# Shaping a nanobody against acyl carrier protein

A lone tryptophan, surrounded by acidic residues, marks this site on a gammaproteobacterial acyl carrier protein. The structures and binding effects described here are computed estimates that await experimental testing.

Target: MNKNEIITNIKEKIIFEDLELSEWGHELSDIKDDTLLLSEEGLALDSVDVLDIFVGIQKEYGIDLGTITKELMEKHCQSPLTLAELVIDKCGVS

Starting nanobody: QVQLVESGGGLVQAGGSLRLSCAASGSIFSDYDMGWYRQAPGKQRELVAVITEGGRIKYADSVEGRSTISSDNAKNTVYLQLSSLKPEDTAVYYCNAVTVSLDGPLERYDYWGQGTQVTVSS

This is the structural model for those sequences.
Amino acid sequence: MNKNEIITNIKEKIIFEDLELSEWGHELSDIKDDTLLLSEEGLALDSVDVLDIFVGIQKEYGIDLGTITKELMEKHCQSPLTLAELVIDKCGVS
Amino acid sequence: QVQLVESGGGLVQAGGSLRLSCAASGSIFSDYDMGWYRQAPGKQRELVAVITEGGRIKYADSVEGRSTISSDNAKNTVYLQLSSLKPEDTAVYYCNAVTVSLDGPLERYDYWGQGTQVTVSS
């Protein structure tokens, strides 16, 4: 699995589909690789959404993120790109 | 811990309106995503409306244009105004509060009310 495939899967399945963003008025095209997830300038997701994203990543990629903390959220849940980098780091994909 | 008490249900004729209320106690109301769900006999519980702590609002397609969710943080109360009611809106309506603890591990907490019956006659 490569970085572009991971980013695409995070945007399409983990974020858009699993969080049901069409019901909040979004289209898939609203999500770019660097779209801010938590900011009002981006998707304005909240901590409930963050938990769902991390659970989704663990399930999709079979990884254990350990204790999901505020630090993990702030460091890795900035954009689809930073989430993909987290997945690559945990899976050892080069 | 949060306790939720719904009120305002009852029997109403098709085309009528009801206002449901959910009073919350035990915690700071503004830290919660608040929602209304309903369950008709023999069906799964389904979303009706959600208002997030930040004020974003979502409606299920089945009630869009016929419902309004709002909150009064000073009273720790969330409201659901239903209008143009149909017999298929007959269900038990449940208030829901969701928060995520940020002290230590992020943990999700869901709280549910006891439900209030809405019955729409034809």
């Amino acid at each position: 699995m490569n970085k572009n495939e991971i980013i695409t899967n995070i945007k399409e399945k983990i974020i858009f589909e699993d969080l049901e963003l069409s019901e909040w008025g979004h289209e898939l095209s609203d999500i770019k690789d660097d779209t801010l997830l938590l900011s009002e300038e981006g998707l304005a997701l909240d901590s409930v959404d963050v938990l769902d994203i991390f659970v989704g990543i663990q399930k999709e990629y079979g990884i254990d993120l350990g204790t999901i903390t505020k630090e993990l959220m702030e460091k890795h849940c900035q954009s689809p790109l930073t989430l993909a980098e987290l997945v690559i780091d945990k899976c050892g994909v080069s | 811990q949060v306790q939720l008490v719904e009120s305002g249900g009852g029997l109403v004729q098709a085309g009528g309106s009801l206002r449901l209320s959910c009073a919350a106690s035990g915690s700071i109301f503004s830290d919660y995503d608040m929602g209304w769900y309903r369950q008709a006999p023999g069906k799964q519980r389904e979303l009706v409306a959600v208002i997030t702590e930040g004020g974003r609002i979502k409606y299920a397609d089945s009630v869009e244009g016929r419902s309004t969710i709002s909150s009064d943080n000073a009273k720790n109360t969330v409201y659901l105004q239903l209008s143009s009611l149909k017999p298929e809106d007959t269900a038990v309506y449940y208030c829901n509060a969701v928060t995520v603890s940020l002290d230590g591990p992020l943990e999700r907490y869901d709280y549910w009310g006891q439900g209030t019956q809405v019955t729409v006659s034809s």

Numbering runs sequentially along each chain, not by an antibody scheme. Each trial makes substitutions in the template, the best nanobody so far.

## The CDR2 and CDR3 edges

How does a variant with Ile57→Pro, Lys58→Asn and Leu106→Ile stack up against the template? It is predicted to fall far behind, with no reliable pose. Lys58 pairs with target Glu20, Leu106 rests on target Leu51 and Ile68, and Ile57 grazes target Trp24. Losing the charge or constraining the backbone with proline could be responsible.

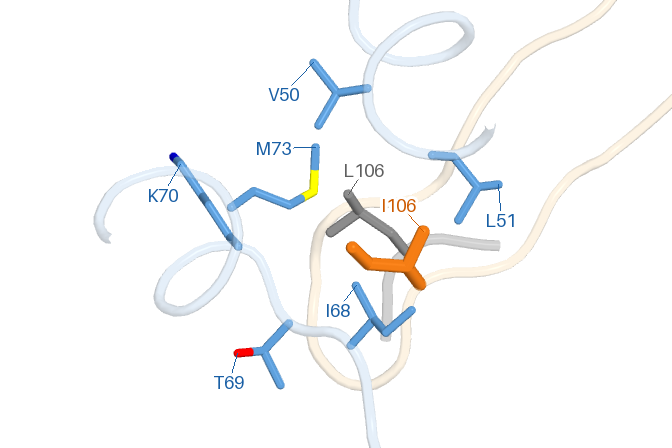
Leu106→Ile near target Leu51, Ile68 and Lys70, with the old side chain gray, the new one orange and target residues blue. The close-ups each come from a single predicted structure, whose polar contacts are dashed; some don't hold up in repeat predictions, and the text doesn't count them.

Do Arg56→Val, Leu106→Gly and Arg108→Asn favor binding? They strongly disfavor it in the prediction, and no dependable pose emerges. Valine cannot reproduce Arg56's salt bridge to target Asp49, and glycine removes the side chain lying along target Ile68, Thr69 and Lys70. Arg108 has only marginal contact in the template.

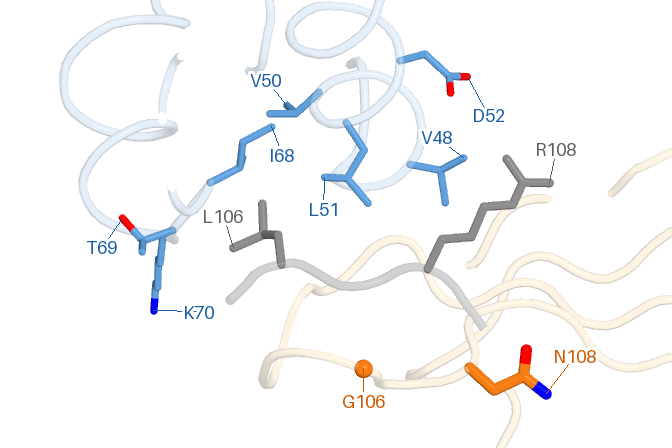
Leu106→Gly and Arg108→Asn, overlaid on the template's pose, near target Leu51, Asp52 and Ile68.

## Around the target's aspartates

Is binding tighter, looser or the same with Asp33→Arg, Lys58→Arg and Val98→Tyr? It is predicted to be tighter, and this variant becomes the template. Asp33 sits near the like charge of target Asp46, whereas Arg33 forms salt bridges with both Asp46 and Asp49. Arg58 retains the bridge to target Glu20, and Tyr98 still covers target Val48. The charge reversal is the likeliest contributor, though it is not tested alone.

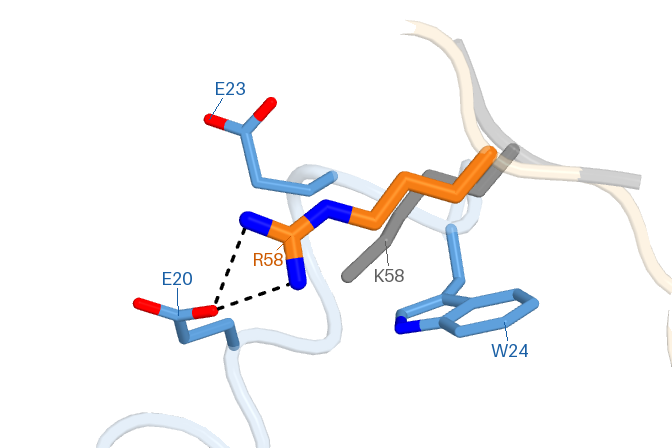
Lys58→Arg beside target Glu20, Glu23 and Trp24.

How would binding shift with Tyr98→Ser, Val100→Ile and Leu102→Met? It is expected to weaken greatly, with no convincing pose. Tyr98 and Val100 both lean on target Val48, while Leu102 only brushes the surface. Serine may leave that valine uncovered, or isoleucine may crowd it.

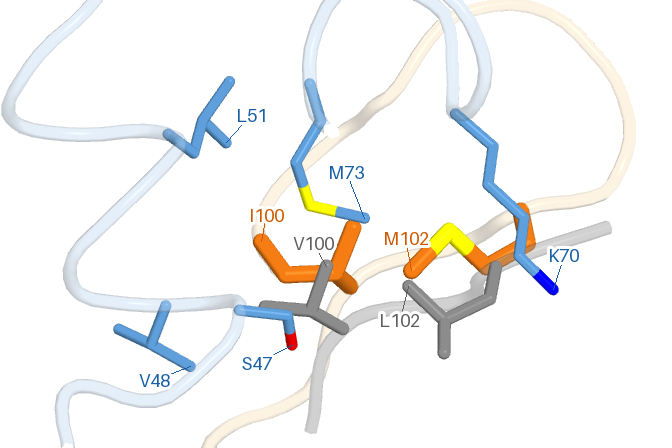
Val100→Ile and Leu102→Met near target Ser47, Val48 and Met73.

Where do Glu53→Ser, Leu106→Ala and Asp110→Glu leave the design? Predicted binding is roughly level, so the template stays. Ala106 keeps the backbone hydrogen bond to target Ile68 but gives up packing against Thr69 and Lys70. Binder Leu102 gains contact with target Ser47 and Met73, perhaps compensating. Positions 53 and 110 have no stable contact before or after.

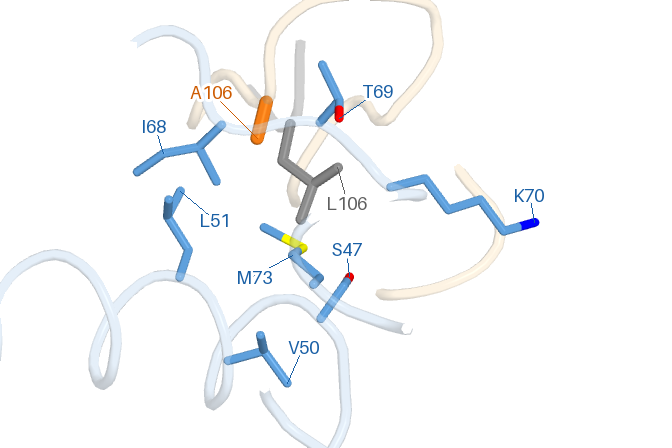
Leu106→Ala beside target Ile68, Thr69 and Lys70.

Do Arg56→Tyr and Val100→Asn help or hinder binding? They are computed to hinder it severely, leaving the pose unresolved. Tyrosine lacks the charge that pairs Arg56 with target Asp49, and asparagine brings a polar amide where Val100 meets the nonpolar target Val48. Either could matter.

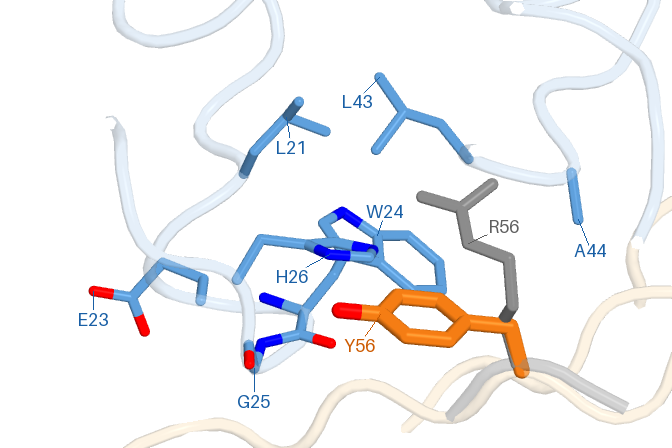
Arg56→Tyr, overlaid on the template's pose, near target Trp24, Leu43 and Ala44.

## CDR1 and its partner loops

What is the verdict on Asp31→Lys, Arg33→Asn and Arg58→Lys? Predicted binding is much looser. Lys31 loses Asp31's hydrogen bonds to target Ser47, Asn33 loses the bridges to target Asp46 and Asp49, and binder Arg108 parts from target Asp52. Lys58 preserves arginine's contacts, which points toward the CDR1 substitutions.

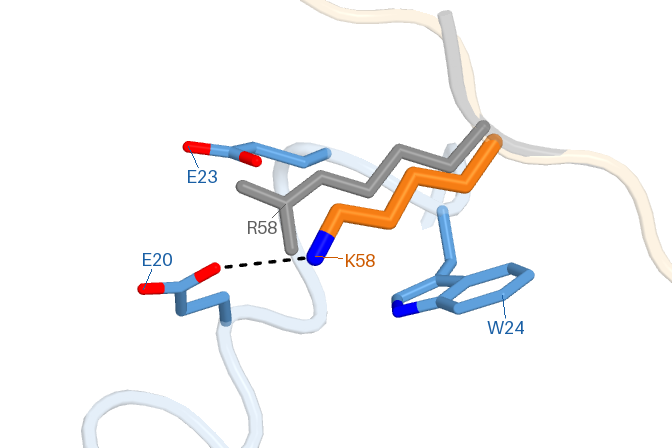
Arg58→Lys beside target Glu20, Glu23 and Trp24.

What would happen to binding with Asp31→Ile, Arg33→Asp and Arg58→Lys? It is predicted to weaken sharply, and no trustworthy pose is found. Isoleucine's side chain cannot hydrogen-bond to target Ser47, and Asp33 returns a negative charge to a position facing the target's aspartates, plausibly repelling them.

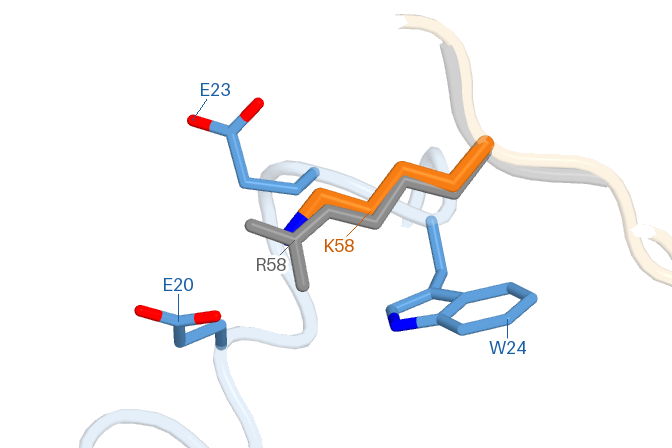
Arg58→Lys, overlaid on the template's pose, near target Glu20, Glu23 and Trp24.

How does a variant with Ile28→Thr, Phe29→Ile and Leu106→Ala compare? It comes out ahead in predicted binding and becomes the template. Ala106 keeps its backbone bond to target Ile68 and exchanges contact with Thr69 and Lys70 for Leu51. Binder Arg33 and Glu53 now rest against target Asp46. Positions 28 and 29 have no lasting target contact, so any contribution is presumably indirect. The contacts do not clearly explain the gain.

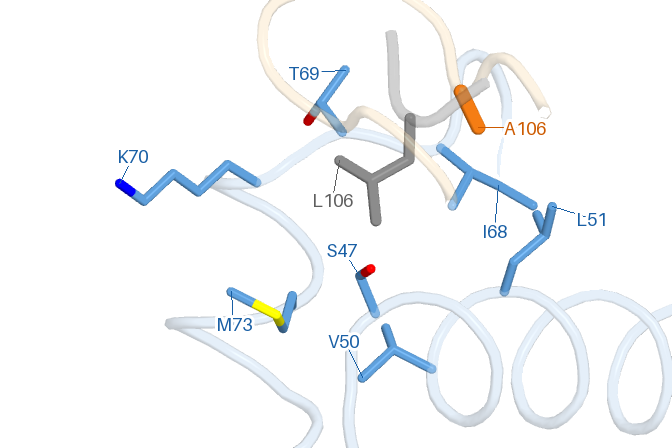
Leu106→Ala near target Leu51, Ile68 and Thr69.

## The target's Val48 and Trp24 patches

Do Tyr98→Leu, Thr99→Ile and Val100→Leu favor binding? They are predicted to disfavor it heavily, with no settled pose. Tyr98 covers target Val48, Thr99 skims it, and Val100 fits against target Ser47, Val48 and Leu51. All the replacements are hydrophobic, suggesting that shape matters here too.

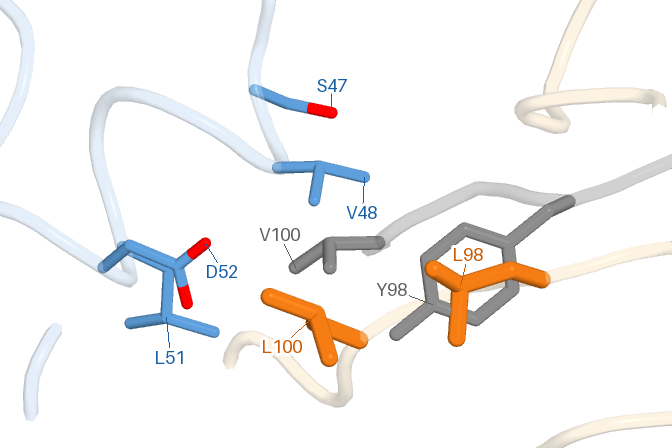
Val100→Leu and Tyr98→Leu near target Ser47, Val48 and Leu51.

Do Val50→Leu, Gly54→Asn and Arg58→Ala tighten or loosen binding? They loosen it in the prediction. Leu50 and Ala58 still touch target Trp24, and Asn54 adds hydrogen bonds to the backbone of target Ala44 and Leu45. Losing Arg58's bridge to target Glu20 and its packing against Glu23 may outweigh that gain.

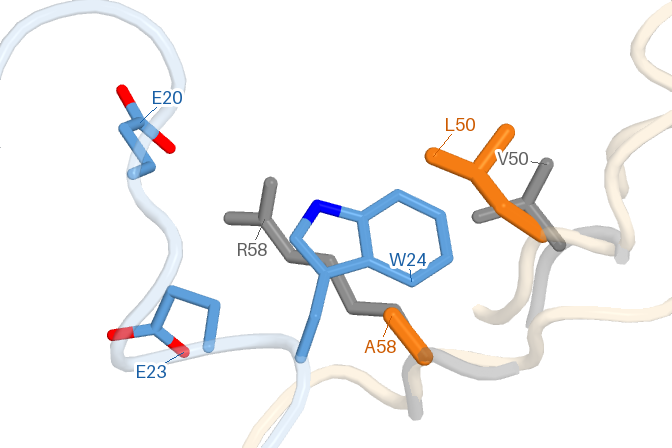
Arg58→Ala and Val50→Leu near target Glu20, Glu23 and Trp24.

How would binding respond to Arg56→Leu, Arg58→Ile and Tyr98→Gln? It is expected to weaken greatly, in a different pose. The bridges to target Asp49 and Glu20 vanish, and Leu56 and Ile58 leave target Trp24 for the hydrophobic surface around Ile68. Gln98 scarcely reaches target Val48. The arginines may therefore help orient the nanobody.

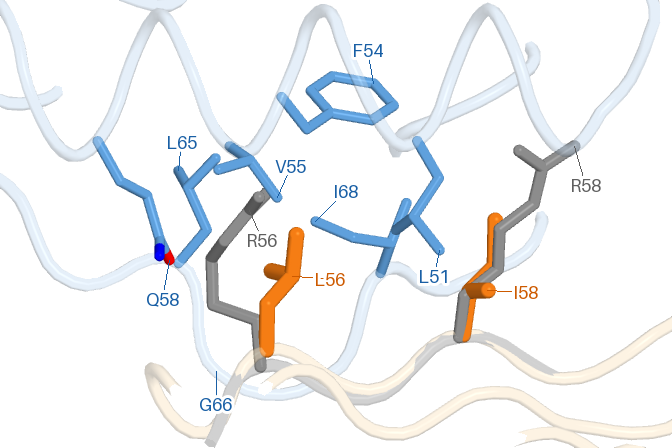
Arg56→Leu and Arg58→Ile, with the old binder overlaid on the new pose, near target Leu51, Phe54 and Ile68.

## The rims of the site

How does a variant with Gly54→Pro, Arg58→Ser and Ala106→Pro measure up? Its predicted binding is far behind, and the pose shifts. Ser58 loses the bridge to target Glu20, and Pro54 loses glycine's faint contact with target Ala44. Pro106 moves from target Ile68 to Val55, giving up the backbone hydrogen bond, possibly because proline has no amide hydrogen. New hydrogen bonds to target Asp46 and Asp52 do not rescue the design.

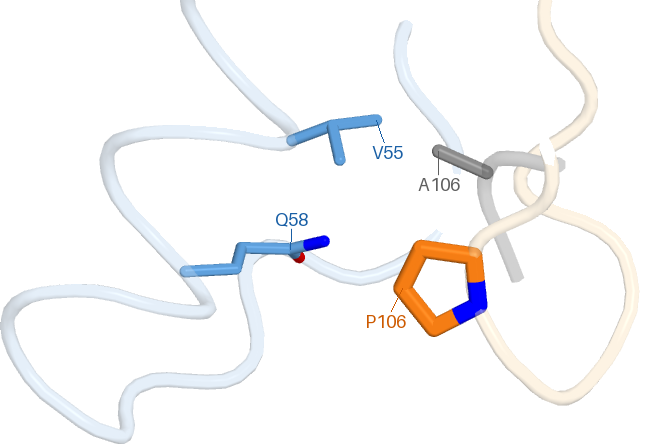
Ala106→Pro, with the old binder overlaid on the new pose, near target Val55 and Gln58.

Do Val50→Phe, Glu53→Asn and Gly54→Arg work for or against binding? They are computed to work against it. Phe50 stays on target Trp24, and Arg54 adds a bridge to target Glu40 and hydrogen bonds to the target backbone. Asn53 loses a hydrogen bond to target Ser47, and binder Arg33 loses packing against target Asp46. This mix does not readily explain the decline.

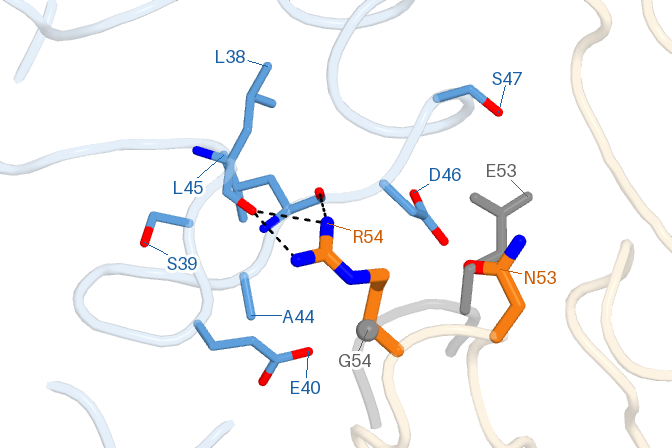
Gly54→Arg and Glu53→Asn near target Glu40, Leu45 and Asp46.

Is binding tighter or looser with Ile57→Phe, Arg58→Trp and Gly104→Tyr? It is modelled as much looser. Phe57 remains marginal, and Trp58 keeps the packing against target Glu23 and Trp24 but cannot pair with Glu20. Tyr104 reaches target Thr67, while binder Ala106 loses its hold on target Ile68. The added aromatic surface apparently cannot offset these losses.

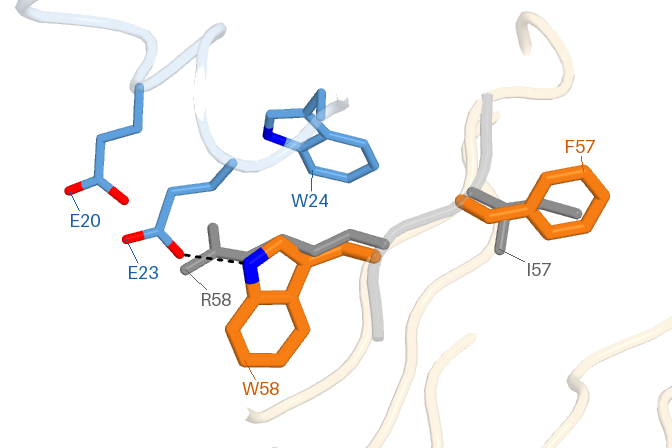
Arg58→Trp and Ile57→Phe beside target Glu20, Glu23 and Trp24.

How would binding shift with Glu53→Ser and Tyr109→Leu? It is predicted to strengthen, and both substitutions are kept. Ser53 gives up a hydrogen bond to target Ser47 but removes a negative charge beside target Asp46. Position 109 has no steady contact either way. Relief of repulsion is plausible, though not isolated. It would also fit the earlier level result with Glu53→Ser, where the glutamate makes no stable target contact.

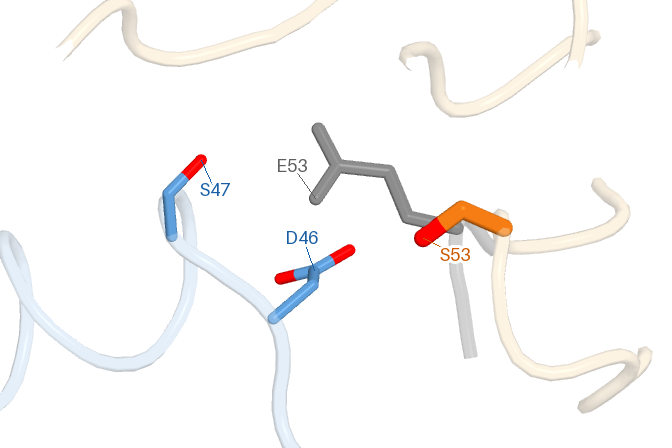
Glu53→Ser beside target Asp46 and Ser47.

## The whole interface

This last variant is the best overall, predicted to bind far better than the start. It carries Ile28→Thr, Phe29→Ile, Asp33→Arg, Glu53→Ser, Lys58→Arg, Val98→Tyr, Leu106→Ala and Tyr109→Leu.

Final nanobody: QVQLVESGGGLVQAGGSLRLSCAASGSTISDYRMGWYRQAPGKQRELVAVITSGGRIRYADSVEGRSTISSDNAKNTVYLQLSSLKPEDTAVYYCNAYTVSLDGPAERLDYWGQGTQVTVSS

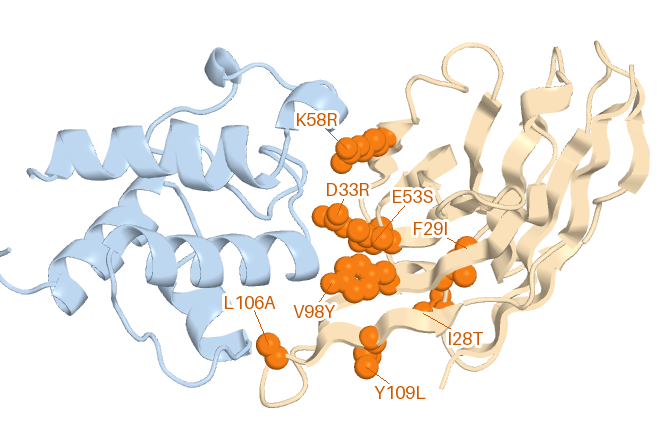
The final complex, with the target pale blue, the binder pale orange and side chains that differ from the start as orange spheres.

The predictions favor positive side chains facing this target's acids: Arg33 toward target Asp46 and Asp49, Arg56 toward Asp49, and Arg58 toward Glu20, where lysine also forms the bridge. Binder Val50 and Thr52 join Arg56 and Arg58 around target Trp24.

In CDR3, they favor Tyr98 and a compact Val100 over target Val48, with Arg108 paired to target Asp52. Alanine suffices at position 106, where the backbone hydrogen-bonds to target Ile68.

Although the substitutions come in groups, the predictions argue against acidic side chains close to target Asp46, uncharged residues at binder positions 33, 56 and 58, proline at 106, and larger or polar replacements for Val100.